Editing an antibody Fv against a bacterial NUDIX hydrolase

The target, a bacterial NUDIX hydrolase: MIFSGPKVGVGVVVERQGRVLVGQRRGSHGQGHWALPGGHLEAGECPLACAQRELAEETGLQLDEPRLVAVSNDLYPEGLHYLTLFVTGTLGEGEPRCLEPQKCAGWHWFEWDQIPEPRFLSLDNLLHRPLLKPR

The starting Fv, numbered sequentially along each chain: VH: EVQLLESGGGLVQPGGSLRLTCATSGFDDDSSLLSWVRQAPGKGLEWVSSYLVSRGSTYYADSVKGRFTISRDNSKSTLSLHMNSLRAEDSALYFCAKRSIDPLDGEDKDSWGQGTLVTVSS VL: DIQMTQSPSTLSASVGDRVTITCRASQSIDYDLAWYQQKPGKAPKLLIYTADSLQSGVPSRFSGSGSGTEFTLTISSLQPDDFATYYCQHYYRLPYTFGQGTKVEIK

Co-folded model of the target and the binder:
Amino acid sequence: MIFSGPKVGVGVVVERQGRVLVGQRRGSHGQGHWALPGGHLEAGECPLACAQRELAEETGLQLDEPRLVAVSNDLYPEGLHYLTLFVTGTLGEGEPRCLEPQKCAGWHWFEWDQIPEPRFLSLDNLLHRPLLKPR
Amino acid sequence: EVQLLESGGGLVQPGGSLRLTCATSGFDDDSSLLSWVRQAPGKGLEWVSSYLVSRGSTYYADSVKGRFTISRDNSKSTLSLHMNSLRAEDSALYFCAKRSIDPLDGEDKDSWGQGTLVTVSS
Amino acid sequence: DIQMTQSPSTLSASVGDRVTITCRASQSIDYDLAWYQQKPGKAPKLLIYTADSLQSGVPSRFSGSGSGTEFTLTISSLQPDDFATYYCQHYYRLPYTFGQGTKVEIK
């Protein structure tokens, strides 16, 4: 099967008390699917800075001490190939806001084994088929 | 912004052939779906053909399959529709359209040309 | 192929009216539906994508709803600029087919 890419995406793994932040996608392919905060890595941008930017833009939360913790190989049905870099860090105080309501239906905390379905491909790959394990 | 410009329309006899061309003002990326959509006078929009850039795959409406061929010249950023065995019912304004199919885009991004008129008449 | 059926085919309305147009898919398309406005001699203009998301620059009197097989475009208070033909299109999987259109005419 022919694929175009690879392109690079960033997913932000935000945890509080053993729970991870996820939201349902809106205004895009996979609407209603649960996903991590994140987006495209831009040209010239460090993935760690990308994670901080995306989290702030989408939720208003600040991610400190960002570090790369996982990678997934995402082969989308439309023939696009992404590598998704998963970045975590230390979370400041405050609750997530839904700052891009055209893109997300709201943010919720779930235990890792209780994240609802259906899941966006990158999150599903993180859960079941990661290429890089956390340190 | 990507701009689409169609050309190649005209008057042709039944059974004849035409080649429509759609030029873009920028490069298409791998996440583009390029399409021809037609509208007969006083009628609705009818999807005709699509080219999926990520796979290089082509798709055709049943009404044109076997008669029309869509092709893409990546080096010239042009999309073509080669129309053979034209019939009166193929008379329409033909639009070129571009849509992003990138799963990480949060907004639908499409562009339409102004159309090129094809008239099939004896 | 997924078939899209719009109703009504023609609708007569006055300025200020609430207008509702329905689109039905022959099978589930989740939320992968766009609404277009078209005026004679012009290219279609995207109004709504992903069933309920308003395209930038489109007036808030336009709204969309629905999922699965049933979708609705609503104009809350019809304006003179809104007399046009409206089309739904799915983009769930190729081919991305259109509904047959709904012409909104002045009463």

All structures and binding effects here are computed predictions, not laboratory measurements.

1. What do VH Leu52Val and VL Thr50Leu do, given that Leu52 grazes target Glu78 and Thr50 rests against target Gly27, Ser28 and Gln31? The modelled interface deteriorates sharply, so the starting Fv remains the working design. No reliable binding pose emerges. Leucine may suit that polar target loop poorly, but either edit could be responsible.

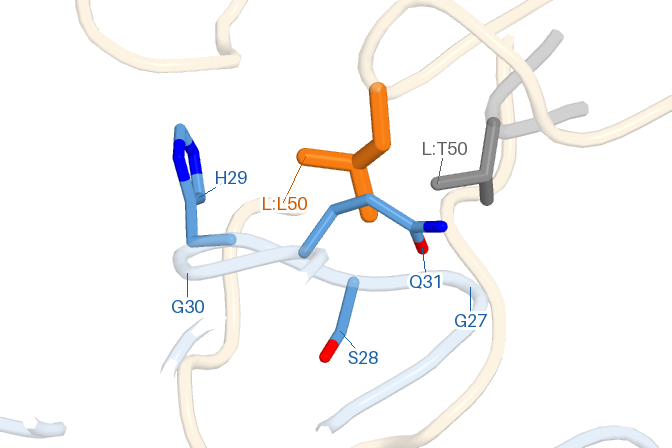
VL Thr50Leu beside target Gly27, Ser28 and Gln31, with the old side chain gray, the new one orange and target residues blue. Here and below, any dashes link polar atoms that lie close in one sampled model; the text goes by what most predictions agree on, which may be fewer bonds.

2. What comes of VH Asp108Asn and VL Asp32Glu, whose aspartates only brush target Gly27 and His29, respectively? The candidate performs about equally in silico and is not kept. Asn108 stays marginal, while the longer Glu32 reaches His29 with a hydrogen bond that brings no evident net gain.

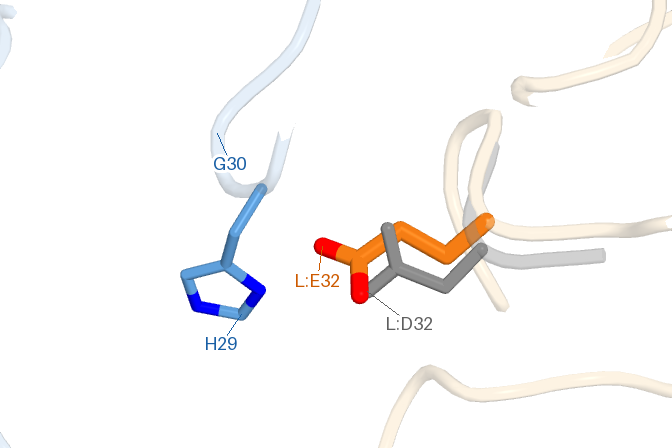
VL Asp32Glu near target His29 and Gly30.

3. How do VH Ser31Asn and Asp102Tyr fare, when both old residues touch target Leu80, and Asp102 also forms a salt bridge with target Lys7 and hydrogen bonds with His40 and Tyr82? The candidate badly underperforms in silico and cannot be placed with confidence. A bulky, neutral ring probably disrupts the aspartate's polar network, although Asn31 may contribute.

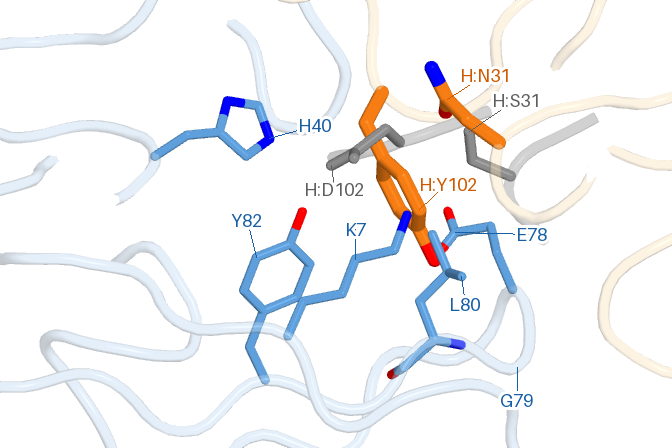
VH Asp102Tyr and Ser31Asn laid onto the earlier pose, with target Lys7, His40, Leu80 and Tyr82.

4. What about VL Thr50Gln and Ser53Asn in CDR-L2, where Thr50 lies against target Gly27, Ser28 and Gln31, and Ser53 skims target Arg26, Gly27 and Gln102? The modelled interface improves, and both edits enter the working design. Gln50 retains the packing and hydrogen-bonds through its backbone to target Gln31, while Asn53 bonds to Arg26 and Gln31. The longer amides seem to complement this polar loop.

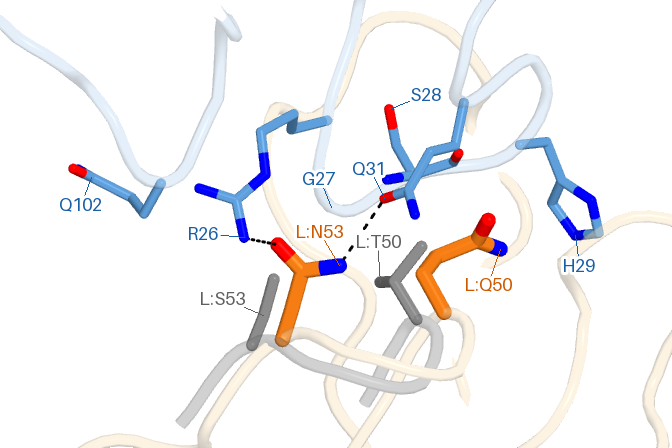
VL Thr50Gln and Ser53Asn with target Arg26, Gly27, Ser28 and Gln31.

5. What follows from VH Ser31Thr and Glu107Ala, with Ser31 against target Leu80 and Glu107 just reaching target Gly27 and Ser28? This candidate underperforms in silico and is dropped. Thr31 still meets Leu80, but Ala107 has no lasting contact. These small differences do not clearly explain the decline.

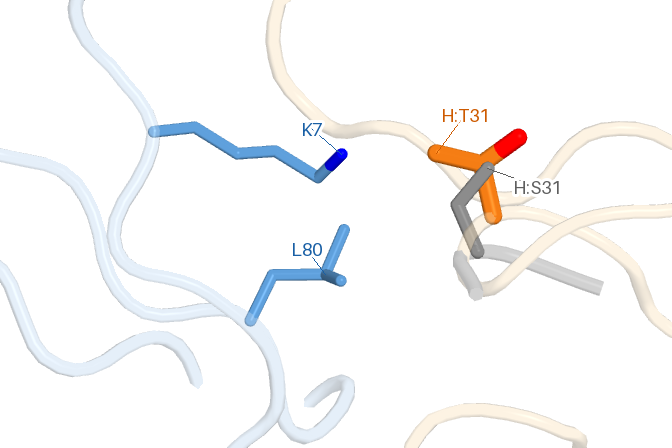
VH Ser31Thr near target Lys7 and Leu80.

6. What if VH Glu107Arg, at the fringe of target Gly27 and Ser28, accompanies VL Gln50His, replacing a residue that touches both and bonds to target Gln31? The modelled interface deteriorates greatly, and neither edit stays. The pose is uncertain. Added positive charge near target Arg26 and Lys103, or a rigid ring against the loop, could be the cause.

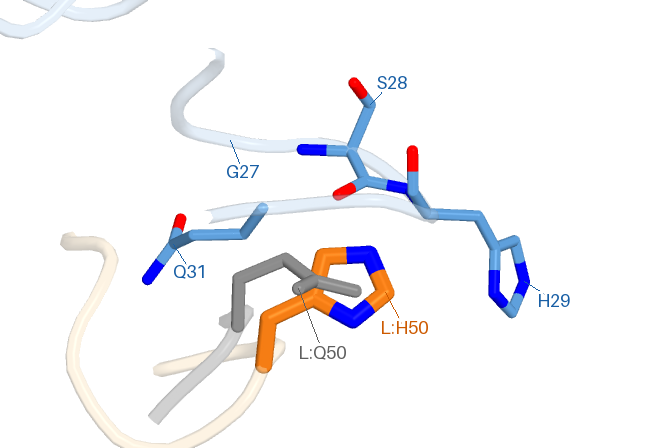
VL Gln50His laid onto the earlier pose, beside target Gly27, Ser28 and Gln31.

7. What happens with VL Tyr31Thr and Asp52Trp, when Tyr31 leans on target Gln31 and Asp52 hydrogen-bonds to it? The candidate underperforms by a wide margin in silico and is discarded. No dependable pose is found, perhaps because two partners of Gln31 change at once and tryptophan needs far more room than aspartate.

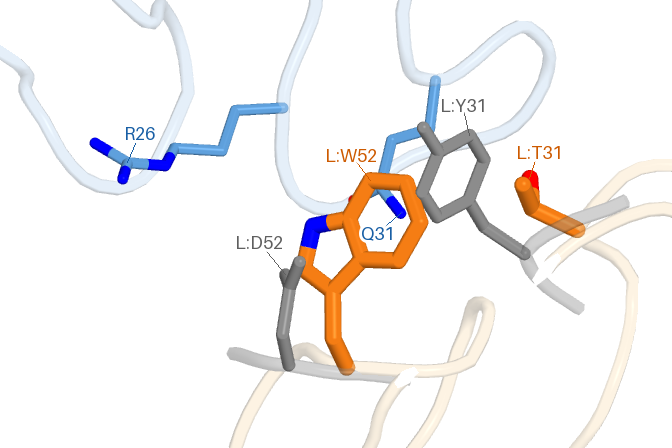
VL Asp52Trp and Tyr31Thr with target Arg26 and Gln31.

8. What results from VH Arg55Leu and the reversion VL Gln50Thr, where Arg55 bonds to the backbone of target Ile2 and Pro77, and Gln50 contacts target Gly27, Ser28 and Gln31? The modelled interface deteriorates, so the working design stands. Leu55 preserves packing against target Gly79, but its side chain cannot donate hydrogen bonds, and Thr50 loses Ser28. Either loss may matter.

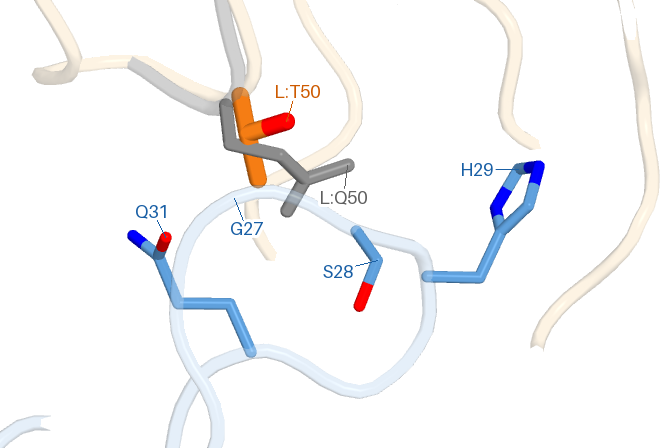
VL Gln50Thr beside target Gly27, Ser28 and Gln31.

9. How does CDR-H3 take VH Gly106Phe and Glu107Asp, when both old residues graze target Gly27 and Ser28, and Gly106 also brushes target Arg26 and Lys103? The candidate outperforms the working design in silico and replaces it. Phe106 settles against Gly27 and Lys103, while Asp107 touches Ser28 and forms a backbone-to-backbone hydrogen bond with Gly27. The ring plausibly fills unused space as the shorter acid lets the loops fit together.

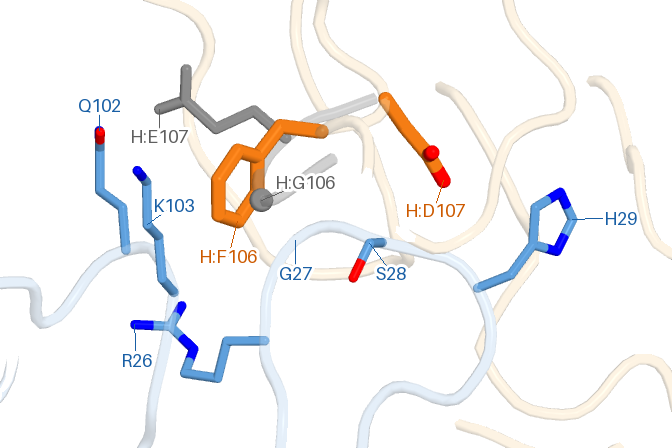
VH Gly106Phe and Glu107Asp with target Gly27, Ser28 and Lys103.

10. What is the effect of VH Leu52Glu and VL Leu94Tyr, replacing two leucines at the edge of target Glu78? The modelled interface deteriorates severely, and the leucines stay. Neither new residue holds a contact, and VH Phe106 and Asp107 lose interactions with target Gly27. Repulsion between Glu52 and target Glu78 may shift the fit.

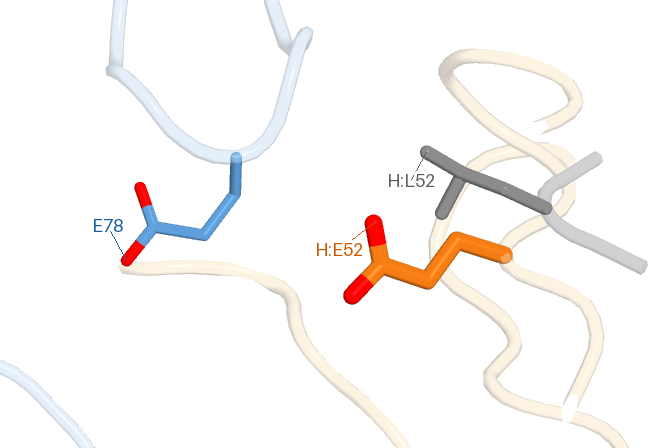
VH Leu52Glu near target Glu78.

11. What about VH Gly56Arg, at a site without stable target contact, and VL Tyr49Phe, a framework position resting on target Gly27? The modelled interface improves, and both are carried forward. Arg56 only skims target Ile2, and Phe49 keeps Gly27, suggesting that the hydroxyl is dispensable. The benefit may be indirect: VH Ser54 gains a backbone bond with target Ser4, and VH Phe106 reaches target Gln102.

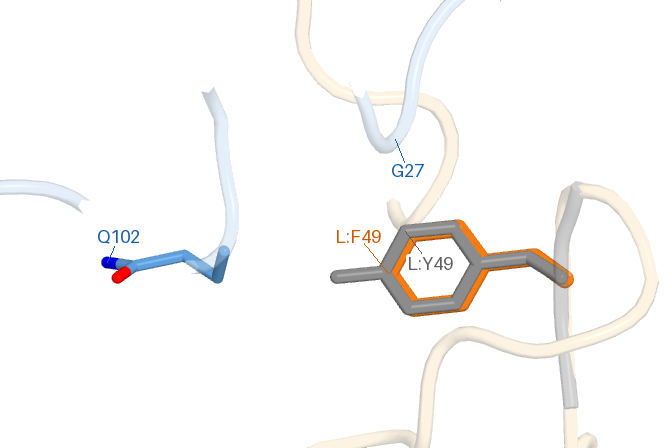
VL Tyr49Phe beside target Gly27 and Gln102.

12. How do VH Ser54Leu and Arg56Tyr compare, given that Ser54 hydrogen-bonds to target Ser4 and Glu78, while Arg56 brushes target Ile2? In silico the pair underperforms, and it is set aside. Tyr56 bonds to the Ile2 backbone, but Leu54 keeps only its packing against target Gly79 and Leu80, and VH Arg55 loses its bonds to the target backbone. The lost polar links probably outweigh the new one.

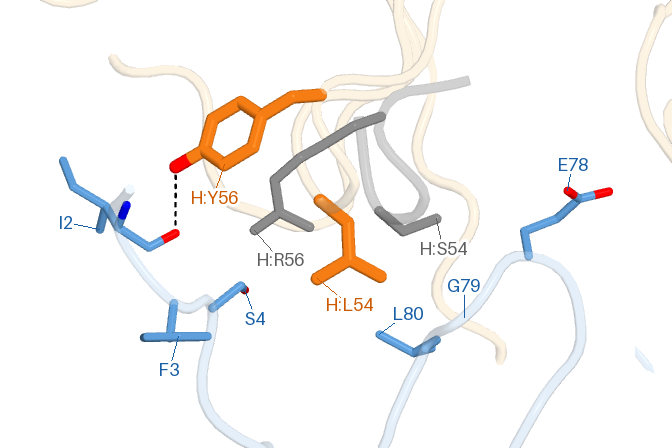
VH Ser54Leu and Arg56Tyr with target Ile2, Ser4, Glu78 and Leu80.

13. What do VH Ile101Val and Pro103Thr bring, when Ile101 lies against target Glu78 and Leu80, and Pro103 against target Tyr76 and Phe120, its backbone bonded to Arg25? The candidate underperforms heavily in silico and is rejected. It has no trustworthy pose. Reduced hydrophobic bulk and the loss of proline's rigidity may both unsettle CDR-H3.

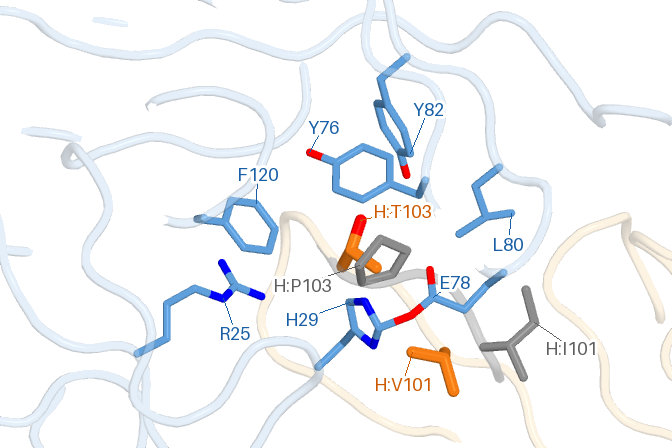
VH Pro103Thr and Ile101Val with target Arg25, Tyr76, Leu80 and Phe120.

14. Where do VL Asn53Arg and Tyr91Trp lead, with Asn53 bonded to target Arg26 and Gln31, and Tyr91 resting on target His29? The modelled interface deteriorates steeply, leaving the working design unchanged. Arg53 gives up those bonds and sits against the similarly charged Arg26, while Trp91 makes no persistent contact. Repulsion and lost packing are both likely costs.

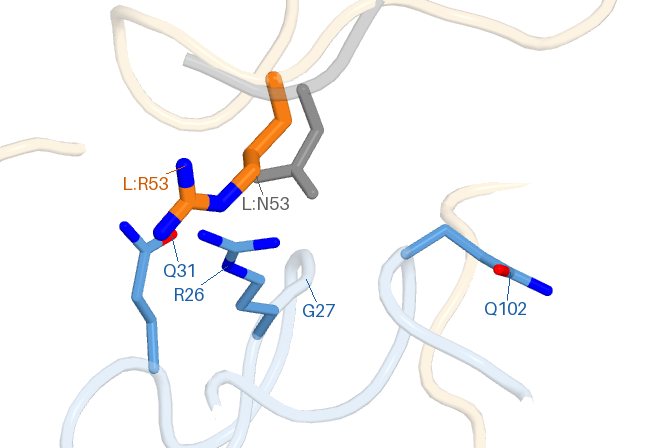
VL Asn53Arg near target Arg26 and Gln31.

15. What happens under VH Phe106Leu and VL Tyr96Phe, when Phe106 covers target Gly27, Gln102 and Lys103, and Tyr96 has no regular target partner? This pair greatly underperforms in silico and is not adopted. Leu106 finds new contacts with target Arg25, Ser28 and His29 but misses Gln102, and VH Asp107 lets go of Gly27. The loop may rearrange unfavorably, though the contacts alone do not explain so large a drop.

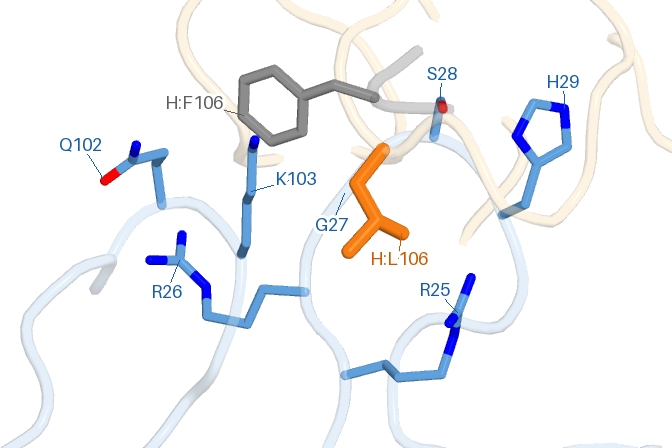
VH Phe106Leu among target Arg25, Gly27, Ser28, Gln102 and Lys103.

16. How do VH Asp30Arg and Ser31Gln perform in CDR-H1, where the old residues meet target Ser4 and Leu80, respectively? The modelled interface deteriorates drastically, and neither is retained. No convincing pose remains. Longer side chains may crowd this spot, and arginine could repel nearby target Lys7.

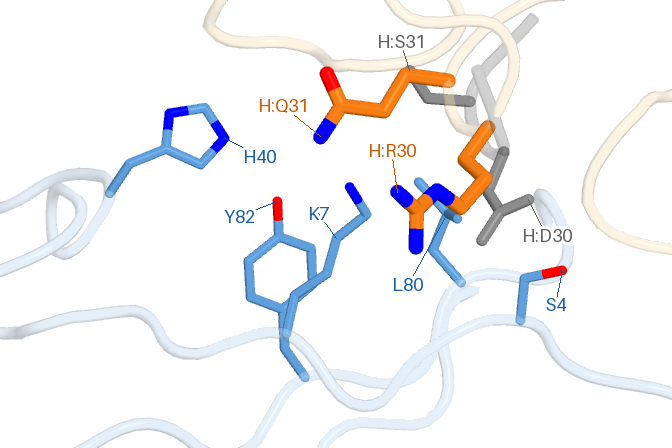
VH Asp30Arg and Ser31Gln laid onto the earlier pose, with target Ser4, Lys7 and Leu80.

The best design overall is candidate 11, which far outperforms the start in silico and has a confidently predicted interface. It carries VH Gly56Arg, Gly106Phe and Glu107Asp with VL Tyr49Phe, Thr50Gln and Ser53Asn.

Its sequence: VH: EVQLLESGGGLVQPGGSLRLTCATSGFDDDSSLLSWVRQAPGKGLEWVSSYLVSRRSTYYADSVKGRFTISRDNSKSTLSLHMNSLRAEDSALYFCAKRSIDPLDFDDKDSWGQGTLVTVSS VL: DIQMTQSPSTLSASVGDRVTITCRASQSIDYDLAWYQQKPGKAPKLLIFQADNLQSGVPSRFSGSGSGTEFTLTISSLQPDDFATYYCQHYYRLPYTFGQGTKVEIK

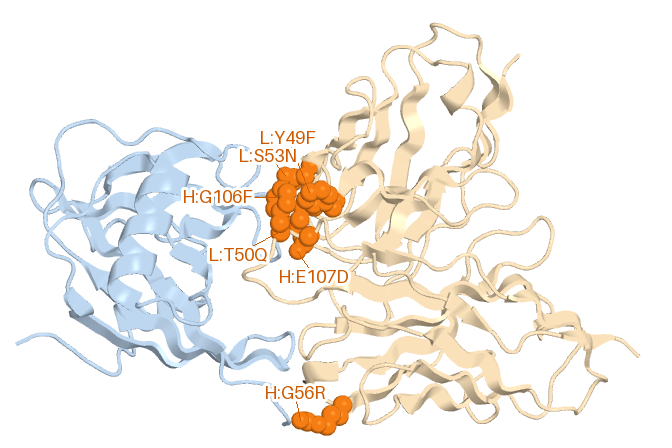
The final complex, with the target pale blue, the binder pale orange and side chains that differ from the start as orange spheres.

What does this target want from a binder? Because the edits come in pairs, preferences at single positions are inferences. The predictions favor a CDR-H3 with hydrophobic VH Ile101, Pro103 and Leu104 against target Tyr76, Leu80, Tyr82 and Phe120, and a small acid, VH Asp102, bonding to target His40 and Tyr82. Alongside, they favor compact VH Asp30 and Ser31, with VH Ser54 and Arg55 donating hydrogen bonds to the target backbone.

Along the target loop from Arg26 to Gln31, they favor aromatic packing from VH Phe106 and VL Tyr31, Phe49 and Tyr91, combined with short acids at VH 107 and VL 52 and amides at VL 50 and 53. They disfavor candidates that put positive charge near target Arg26 or Lys7, place an acid near target Glu78, enlarge VH Ser31, or trade hydrogen-bonding side chains for hydrophobic bulk.